# Side-chain replacements in a minibinder against ApaG

A tryptophan, the only one in the binding site, marks the place where a loop runs into an early strand of ApaG, the Co2+/Mg2+ efflux protein of Candidatus Trichorickettsia mobilis. This protein was the target for a 69-residue minibinder. All structures and binding effects described here were predicted by computer, and none was measured at the bench.

Target sequence: MGISANQKQWIFIESTEDVRVSVQPEFYAEGSKIEQNSFVWLYSIRIENLSEIPIQVVGRHWQIFDANGKMEEVKGAGVVGQQPIIKPREVFEYTSQVRLFSSSGLMLGRYFAVNLATEQEFVINVPAFSLDINNDVRKIN

Starting binder sequence: MRDPDGSQRLYIVSRRIAADGTVTVVIYLFRQDADGNRRWLRHIEVPDADADARVRELRARGYRLLEPQ

Here is the predicted structure of the unmutated complex.
């Protein structure tokens, strides 16, 4: 939050089985080299455990598309070097970044988690979210 | 649903919420070939009220929901 009132600020939200994921992407101009077709976004994620059972995020899977349609996959253990345990009614937040060689893109994602009461594995869906440096003029004008 | 070359037309729907509470539905469109390679084509933004009609139109054109596993 904290972006000027003249820019669109939006959050993508999706819930899976009492776990809510919110994503706020933000173009990171200082980390970008637009003249070299290098574009960086920050994306801030909140993983909120709305249940009464502790969970642990143990993995992630991203599909990252650029404006040319090319897709790159990222799979890995945990998030930001951690496998956080999120207690009932608690939130885990982090910010990460992605670099594209186009001015727009798309990320699809999911987390792999463990219900610590039952030891069952389950998937938490991440809402698909756009990476864009321009406002969508159809929505405003 | 597959085209003659074995590829599929797929979509996924996201909700984007602005600071003022306005909801925009974003529909992302993909093509997936017979080998499973997925390519993003474009996206469509619609007001929340128009989303069901737009999805019906896409499904009539052969698009099917991209299921999270």
């Amino acid at each position: 939050m904290g972006i000027s009132a003249n820019q669109k600020q939006w959050i993508f939200i999706e819930s899976t089985e009492d776990v809510r994921v919110s994503v706020q992407p933000e173009f990171y101009a200082e980390g970008s080299k637009i003249e070299q077709n290098s574009f960086v976004w920050l994306y801030s994620i909140r993983i909120e455990n709305l249940s009464e059972i502790p969970i642990q995020v143990v993995g992630r899977h991203w599909q990252i598309f650029d404006a040319n349609g090319k897709m790159e996959e990222v799979k890995g253990a945990g998030v930001v070097g951690q496998q956080p345990i999120i207690k009932p009614r608690e939130v885990f937040e982090y910010t990460s970044q992605v670099r594209l060689f186009s001015s727009s893109g798309l990320m699809l994602g999911r987390y792999f988690a463990v219900n610590l009461a039952t030891e069952q594995e389950f998937v938490i869906n991440v809402p698909a979210f756009s990476l864009d440096i321009n406002n969508d003029v159809r929505k405003i004008n | 649903m597959r085209d003659p070359d074995g590829s599929q037309r797929l979509y996924i729907v996201s909700r984007r919420i602005a600071a003022d509470g306005t909801v925009t539905v974003v529909i992302y469109l993909f093509r997936q070939d017979a080998d499973g390679n997925r390519r993003w084509l474009r996206h469509i933004e619609v007001p929340d009220a128009d989303a069901d009609a737009r999805v019906r139109e896409l499904r009539a054109r052969g698009y099917r929901l991209l299921e999270p596993q």

In the starting model, the binder's first strand paired with the backbone at target Ile11, close to that tryptophan, Trp10. Its second and third strands lay against target Phe65, Leu106, Leu108 and Ala128. Each design was made from the best one so far, called the template, and compared with it. Replacements always refer to the binder.

## Ser14 to Trp

Replacing Ser14 with Trp made the modelled interaction far weaker. The serine, on the first strand, had rested against target Ala128 and hydrogen-bonded to its backbone. No reliable complex was predicted with tryptophan, whose large ring probably could not fit so near the target's main chain.

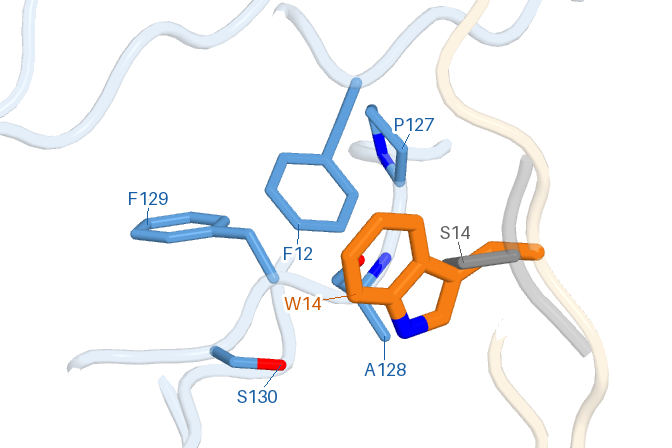
Ser14 to Trp, overlaid on the template's pose near target Pro127, Ala128 and Phe129, with the old side chain gray, the new one orange and target residues blue. These views use one predicted model apiece and draw its polar contacts as dashes; the text follows the consensus of the predictions, so the two can differ.

## Arg15 to Lys and Ala19 to Pro

Arg15 to Lys with Ala19 to Pro left the modelled interaction essentially unchanged. On the first strand, arginine had only grazed target residues 11 to 13, while lysine kept the charge and showed a backbone hydrogen bond with target Ile13. In the following loop, proline gave up alanine's backbone bond to target Gln9 but leaned against Gln7 and Gln9. Neither replacement was kept.

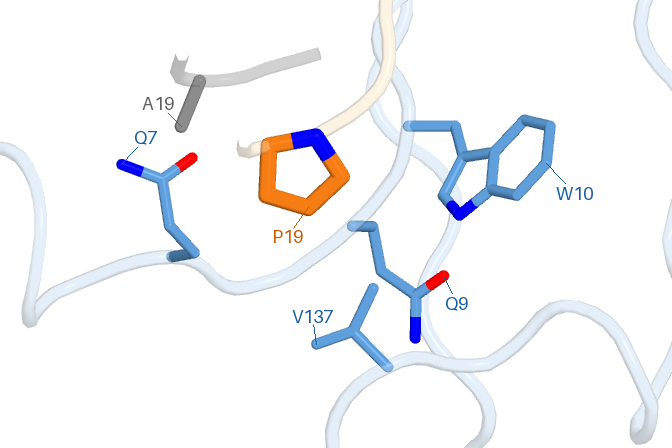
Ala19 to Pro beside target Gln7, Gln9 and Trp10.

## Thr24 to Val and Tyr28 to Arg

With Thr24 to Val and Tyr28 to Arg, both on the second strand, the modelled interaction became much weaker. Thr24 had made no consistent contact, whereas Tyr28 had covered target Leu106 and Ala128 and hydrogen-bonded to Ser130. The variant could not be placed with confidence. A flexible, charged arginine on that largely nonpolar surface was the likelier cause, although the valine was not tested separately.

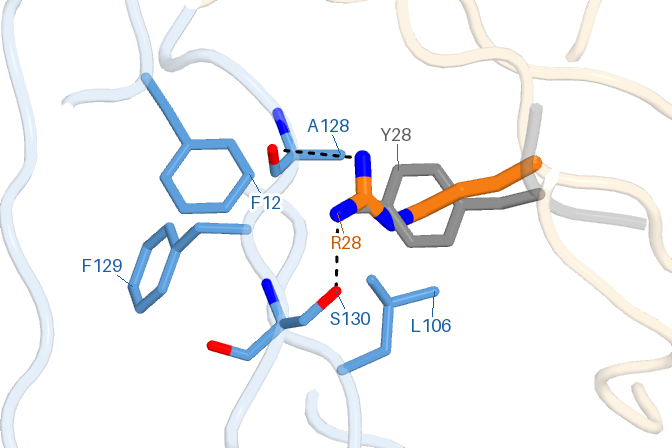
Tyr28 to Arg among target Leu106, Ala128, Phe129 and Ser130.

## Ala19 to Pro

Ala19 to Pro alone made no appreciable difference to the modelled interaction. Proline, which has no amide hydrogen to donate, again lacked the backbone bond to target Gln9, and this time only brushed Gln7 and Gln9. That bond appeared dispensable, and the starting design remained the template.

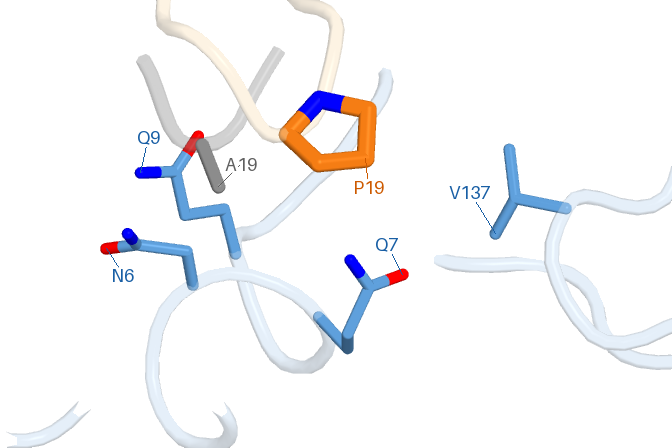
Ala19 to Pro near target Asn6, Gln7 and Gln9.

## Glu45 to Ile

Changing Glu45 to Ile made the modelled interaction stronger. The glutamate, on the third strand, had held its negative charge near target Asp136. Isoleucine found no lasting partner, so the gain probably came from removing that repulsion, perhaps helped by a branched side chain that suits strands. Elsewhere, binder Ala18 and Thr24 settled against target Trp10, and binder Tyr28 reached target Phe129. This design became the template.

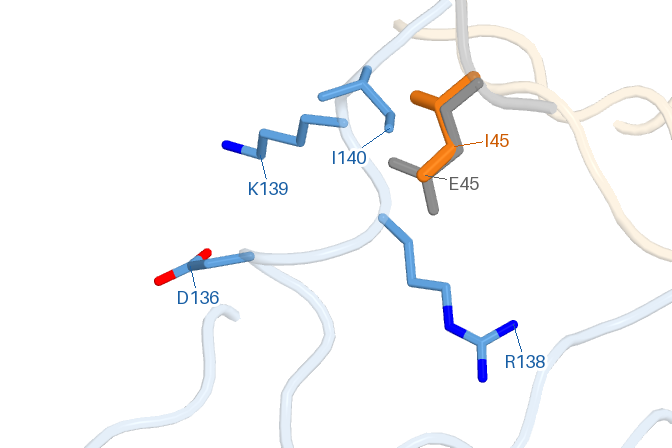
Glu45 to Ile near target Asp136, Arg138 and Lys139.

## Pro47 to Leu

The modelled interaction weakened when Pro47 was replaced with Leu. This third-strand proline had no regular target contact, and leucine only just reached target Ile140. Binder Tyr28 also lost a hydrogen bond to target Ser130. The local contacts did not explain the result, though proline's rigidity may have helped shape the binder.

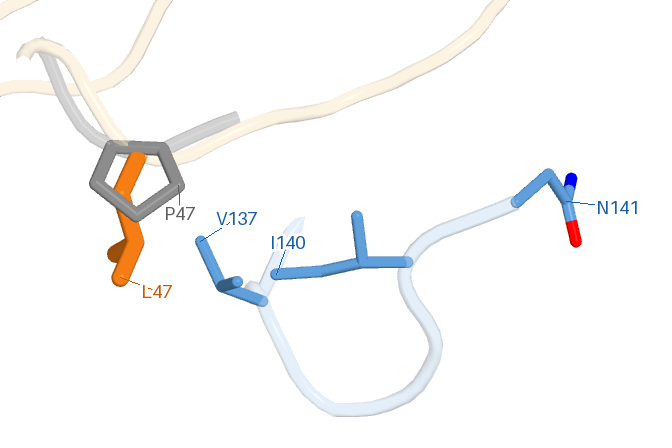
Pro47 to Leu near target Val137, Ile140 and Asn141.

## Ile12 to Leu and Arg16 to Ala

Ile12 to Leu and Arg16 to Ala, both on the first strand, gave a weaker modelled interaction. Leucine met target Leu108 more fully than isoleucine had. Alanine still touched target Trp10 and Phe12, but offered those rings much less surface than arginine's long chain, a plausible cost. Binder Tyr28 also exchanged a hydrogen bond to target Ser130 for one to the Ala128 backbone. The effects of the two replacements could not be separated.

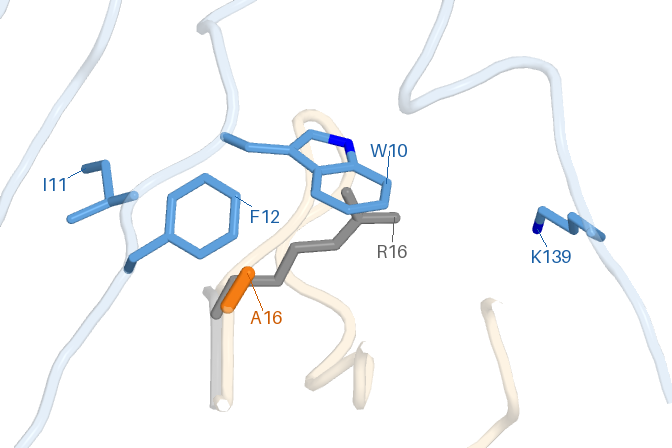
Arg16 to Ala beside target Trp10, Ile11 and Phe12.

## Ile45 to Phe

Taking Ile45 to Phe weakened the modelled interaction. The ring reached from the third strand to target Asn135, where isoleucine had lacked a steady contact. A bulky aromatic group may have suited this polar stretch poorly, so an added contact was no guarantee of improvement. Isoleucine stayed.

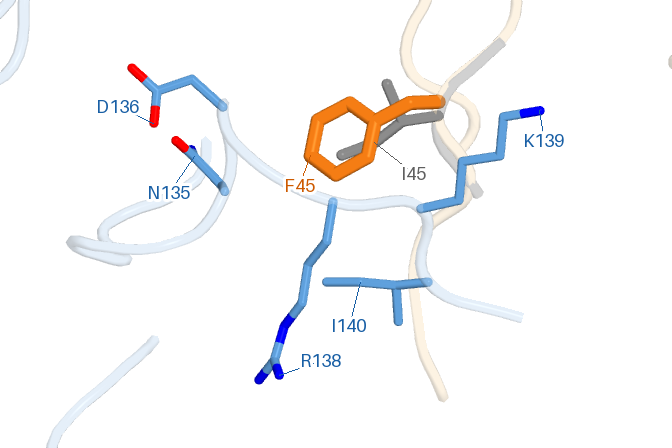
Ile45 to Phe beside target Asn135, Asp136 and Lys139.

## Ser14 to Leu and Arg54 to Ala

Ser14 to Leu together with Arg54 to Ala left the modelled interaction far weaker. Arg54, in the helix, had not engaged the target, while Ser14 had bonded to the backbone of target Ala128. No dependable binding arrangement emerged. As with tryptophan, a larger side chain lacking the hydroxyl seemed the main problem, although losing Arg54 might have affected the binder's fold.

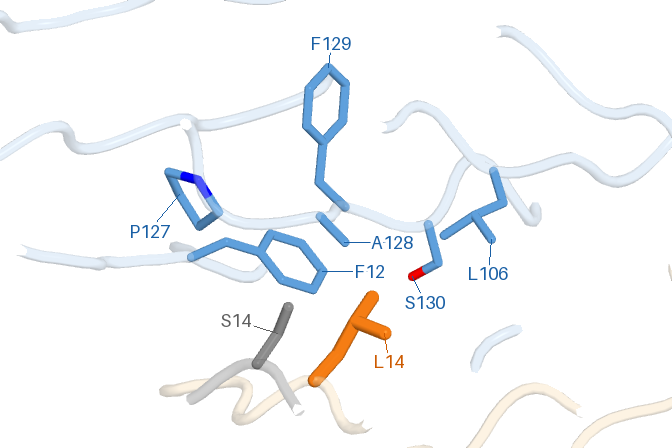
Ser14 to Leu near target Pro127, Ala128 and Phe129.

## Arg38 to Lys

After Arg38 to Lys, the modelled interaction was about as strong as before. Both third-strand side chains hydrogen-bonded to target Gln63 and lay against Phe65. A long chain ending in a positive hydrogen-bond donor apparently served either way, and the template kept arginine.

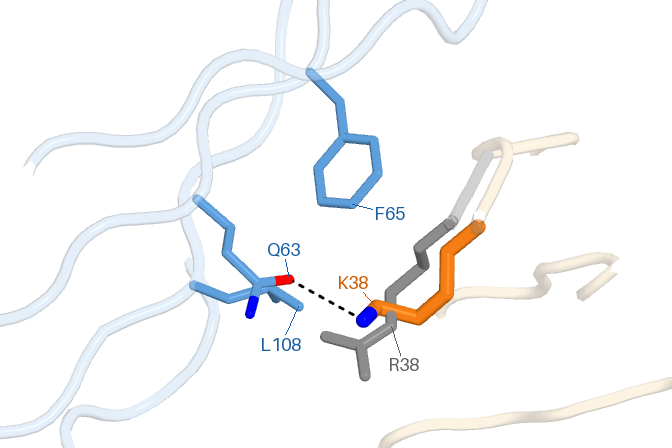
Arg38 to Lys beside target Gln63, Phe65 and Leu108.

## Ala18 to Asn and Tyr28 to Leu

Combining Ala18 to Asn with Tyr28 to Leu sharply weakened the modelled interaction. Tyrosine had spanned target Leu106, Ala128, Phe129 and Ser130, but leucine reached only Ala128 and lost the hydrogen bonds. On the first strand, alanine had fitted against target Lys8 and Trp10, whereas the polar asparagine merely skimmed Gln9 and Trp10. Binder Thr24 also left Trp10. Both regions lost packing, so either replacement could have contributed.

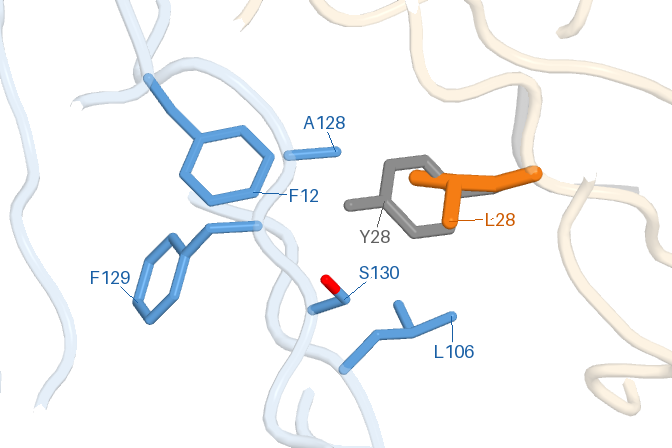
Tyr28 to Leu among target Leu106, Ala128, Phe129 and Ser130.

## Tyr28 to Phe and Trp40 to Phe

The modelled interaction held steady with Tyr28 to Phe and Trp40 to Phe. Phe28 covered the same target residues as tyrosine without bonding to Ser130, suggesting that the ring mattered more than the hydroxyl. On the third strand, Phe40 retained tryptophan's contacts with target Phe65 and Leu106 but not with Asp66 and Gly105. The pair was not carried forward.

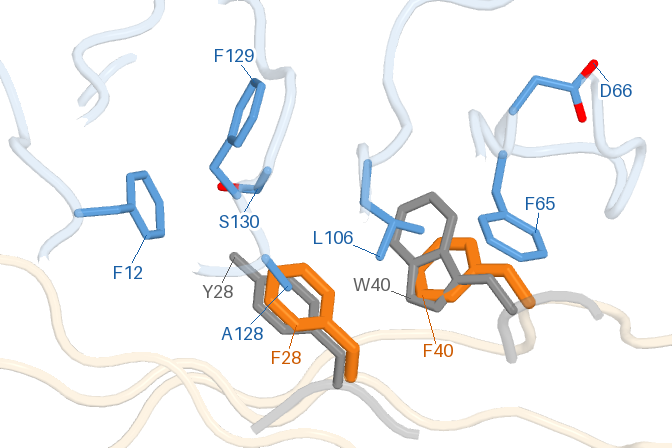
Tyr28 to Phe and Trp40 to Phe near target Phe65, Leu106, Ala128 and Ser130.

## Phe30 to Leu and Trp40 to Leu

Phe30 to Leu and Trp40 to Leu produced a weaker modelled interaction. Phe30, on the second strand, had touched target Phe65, Leu106 and Leu108, but its replacement kept only Phe65. Leu40 kept only target Leu106, and binder Tyr28 slipped away from target Phe129. Shrinking both rings at once probably left this hydrophobic patch too thinly covered.

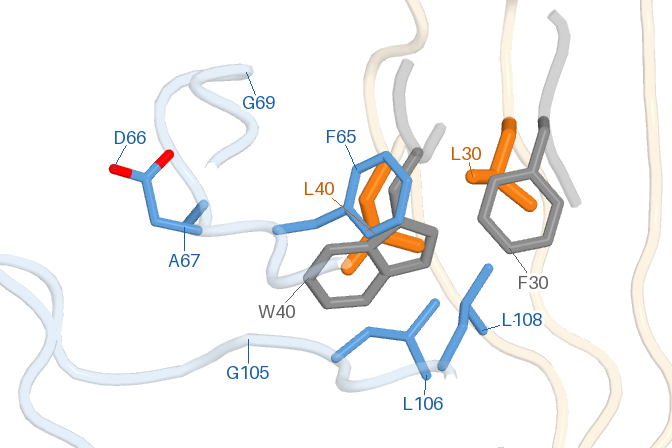
Trp40 to Leu and Phe30 to Leu over target Phe65, Leu106 and Leu108.

## Val26 to Ile and Phe30 to Pro

A much weaker modelled interaction followed Val26 to Ile and Phe30 to Pro. Position 26 stayed at the fringe of target Phe12, while Pro30 lost all the ring's contacts. Binder Tyr28 came off target Ala128 and Phe129, and binder Arg38 lost its bond to target Gln63. Such widespread losses suggested that proline had distorted the second strand, though the isoleucine could not be ruled out.

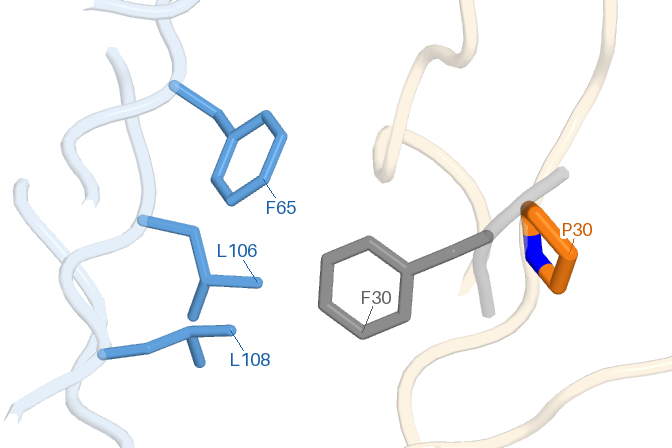
Phe30 to Pro facing target Phe65, Leu106 and Leu108.

## Trp40 to Asn and Ile45 to Asp

Trp40 to Asn with Ile45 to Asp made the modelled interaction far weaker. The prediction gave no trustworthy complex. Asparagine removed the ring that had covered target Phe65 and Leu106, and aspartate restored a negative charge where glutamate had faced target Asp136. Either third-strand change, or both, could have been responsible.

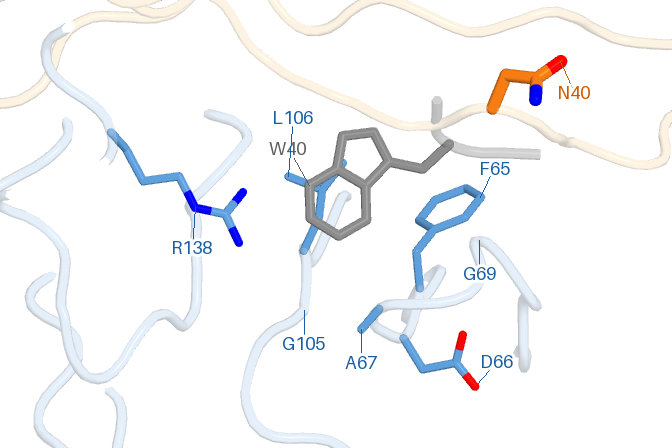
Trp40 to Asn, overlaid on the template's pose near target Phe65, Asp66 and Leu106.

## Phe30 to Asn

Replacing Phe30 with Asn left the modelled interaction roughly level. Asparagine made only glancing contact with target Phe65 and Leu106. Meanwhile, binder Ser14 closed on target Ala128, binder Trp40 reached target Ala67, and binder Tyr28 traded a Ser130 hydrogen bond for one to the target's Ala128 backbone. These shifts may have compensated. The template kept Phe30, but its ring looked dispensable, so the earlier losses probably owed more to Leu40 and to proline's backbone effects.

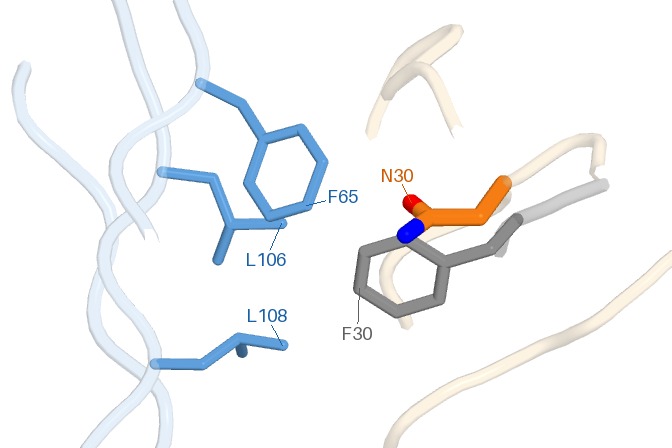
Phe30 to Asn facing target Phe65, Leu106 and Leu108.

## Trp40 to Phe and Leu66 to Tyr

With Trp40 to Phe and Leu66 to Tyr, the modelled interaction grew stronger. Leu66, in a loop near the binder's C-terminus, had hardly reached target Leu108. Tyrosine lay against target Gln63, Phe65 and Leu108 and hydrogen-bonded to Gln63, its ring and hydroxyl suiting this mixed surface. Phe40 held target Phe65 and Leu106 and gained a backbone bond with Gly69.

Binder Arg38 lost its own bond to target Gln63, and binder Tyr28 lost packing against target Phe129 and Ser130. Tyr66 was the likelier source of the gain, since Phe40 had appeared in a neutral pair, but neither was tested alone. Both were kept.

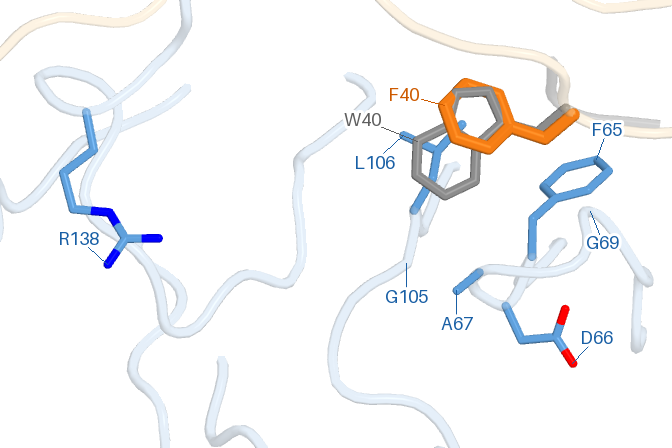
Trp40 to Phe near target Phe65, Gly69 and Leu106.

## The final design

The best design overall carried Glu45 to Ile, Trp40 to Phe and Leu66 to Tyr. Its modelled interaction was far stronger than that of the starting binder, and its interface was predicted with confidence. In this complex, binder Ile45 also lay against target Lys139.

Final binder sequence: MRDPDGSQRLYIVSRRIAADGTVTVVIYLFRQDADGNRRFLRHIIVPDADADARVRELRARGYRLYEPQ

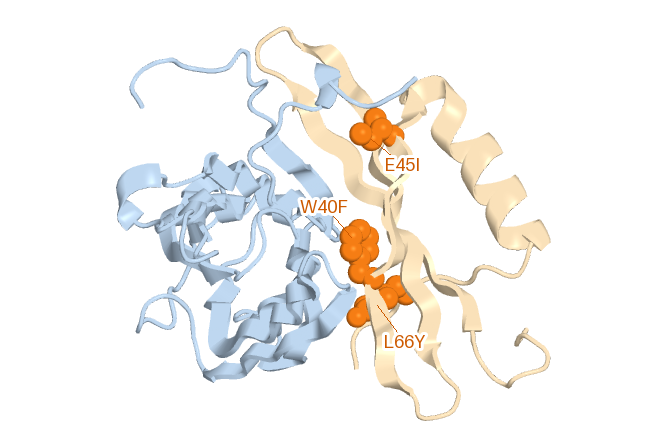
The final complex, with the target pale blue, the binder pale orange and the side chains that differ from the start as orange spheres.

## What the predictions favored against ApaG

The predictions favored a binder strand paired with the backbone at target Ile11 and Ile13, with a long side chain at binder position 16 over target Trp10 and Phe12, and alanine at 18. They favored a small serine at 14, bonded to the target's Ala128 backbone, and an aromatic ring at 28 across target Leu106 and Ala128, with the hydroxyl apparently optional.

Over target Phe65, Leu106 and Leu108, the preferred arrangement was an aromatic residue at binder position 40 and a tyrosine at 66 reaching target Gln63. Position 45 did best with a compact, uncharged isoleucine. Positions 15, 19 and 38 accepted the replacements tried, and 30 tolerated asparagine.

The models argued against bulk at 14, an acid or large ring at 45, proline within the second strand and leucine in place of Pro47. Designs that gave up the ring at 28 or 40 were also consistently disfavored, although each carried a second replacement.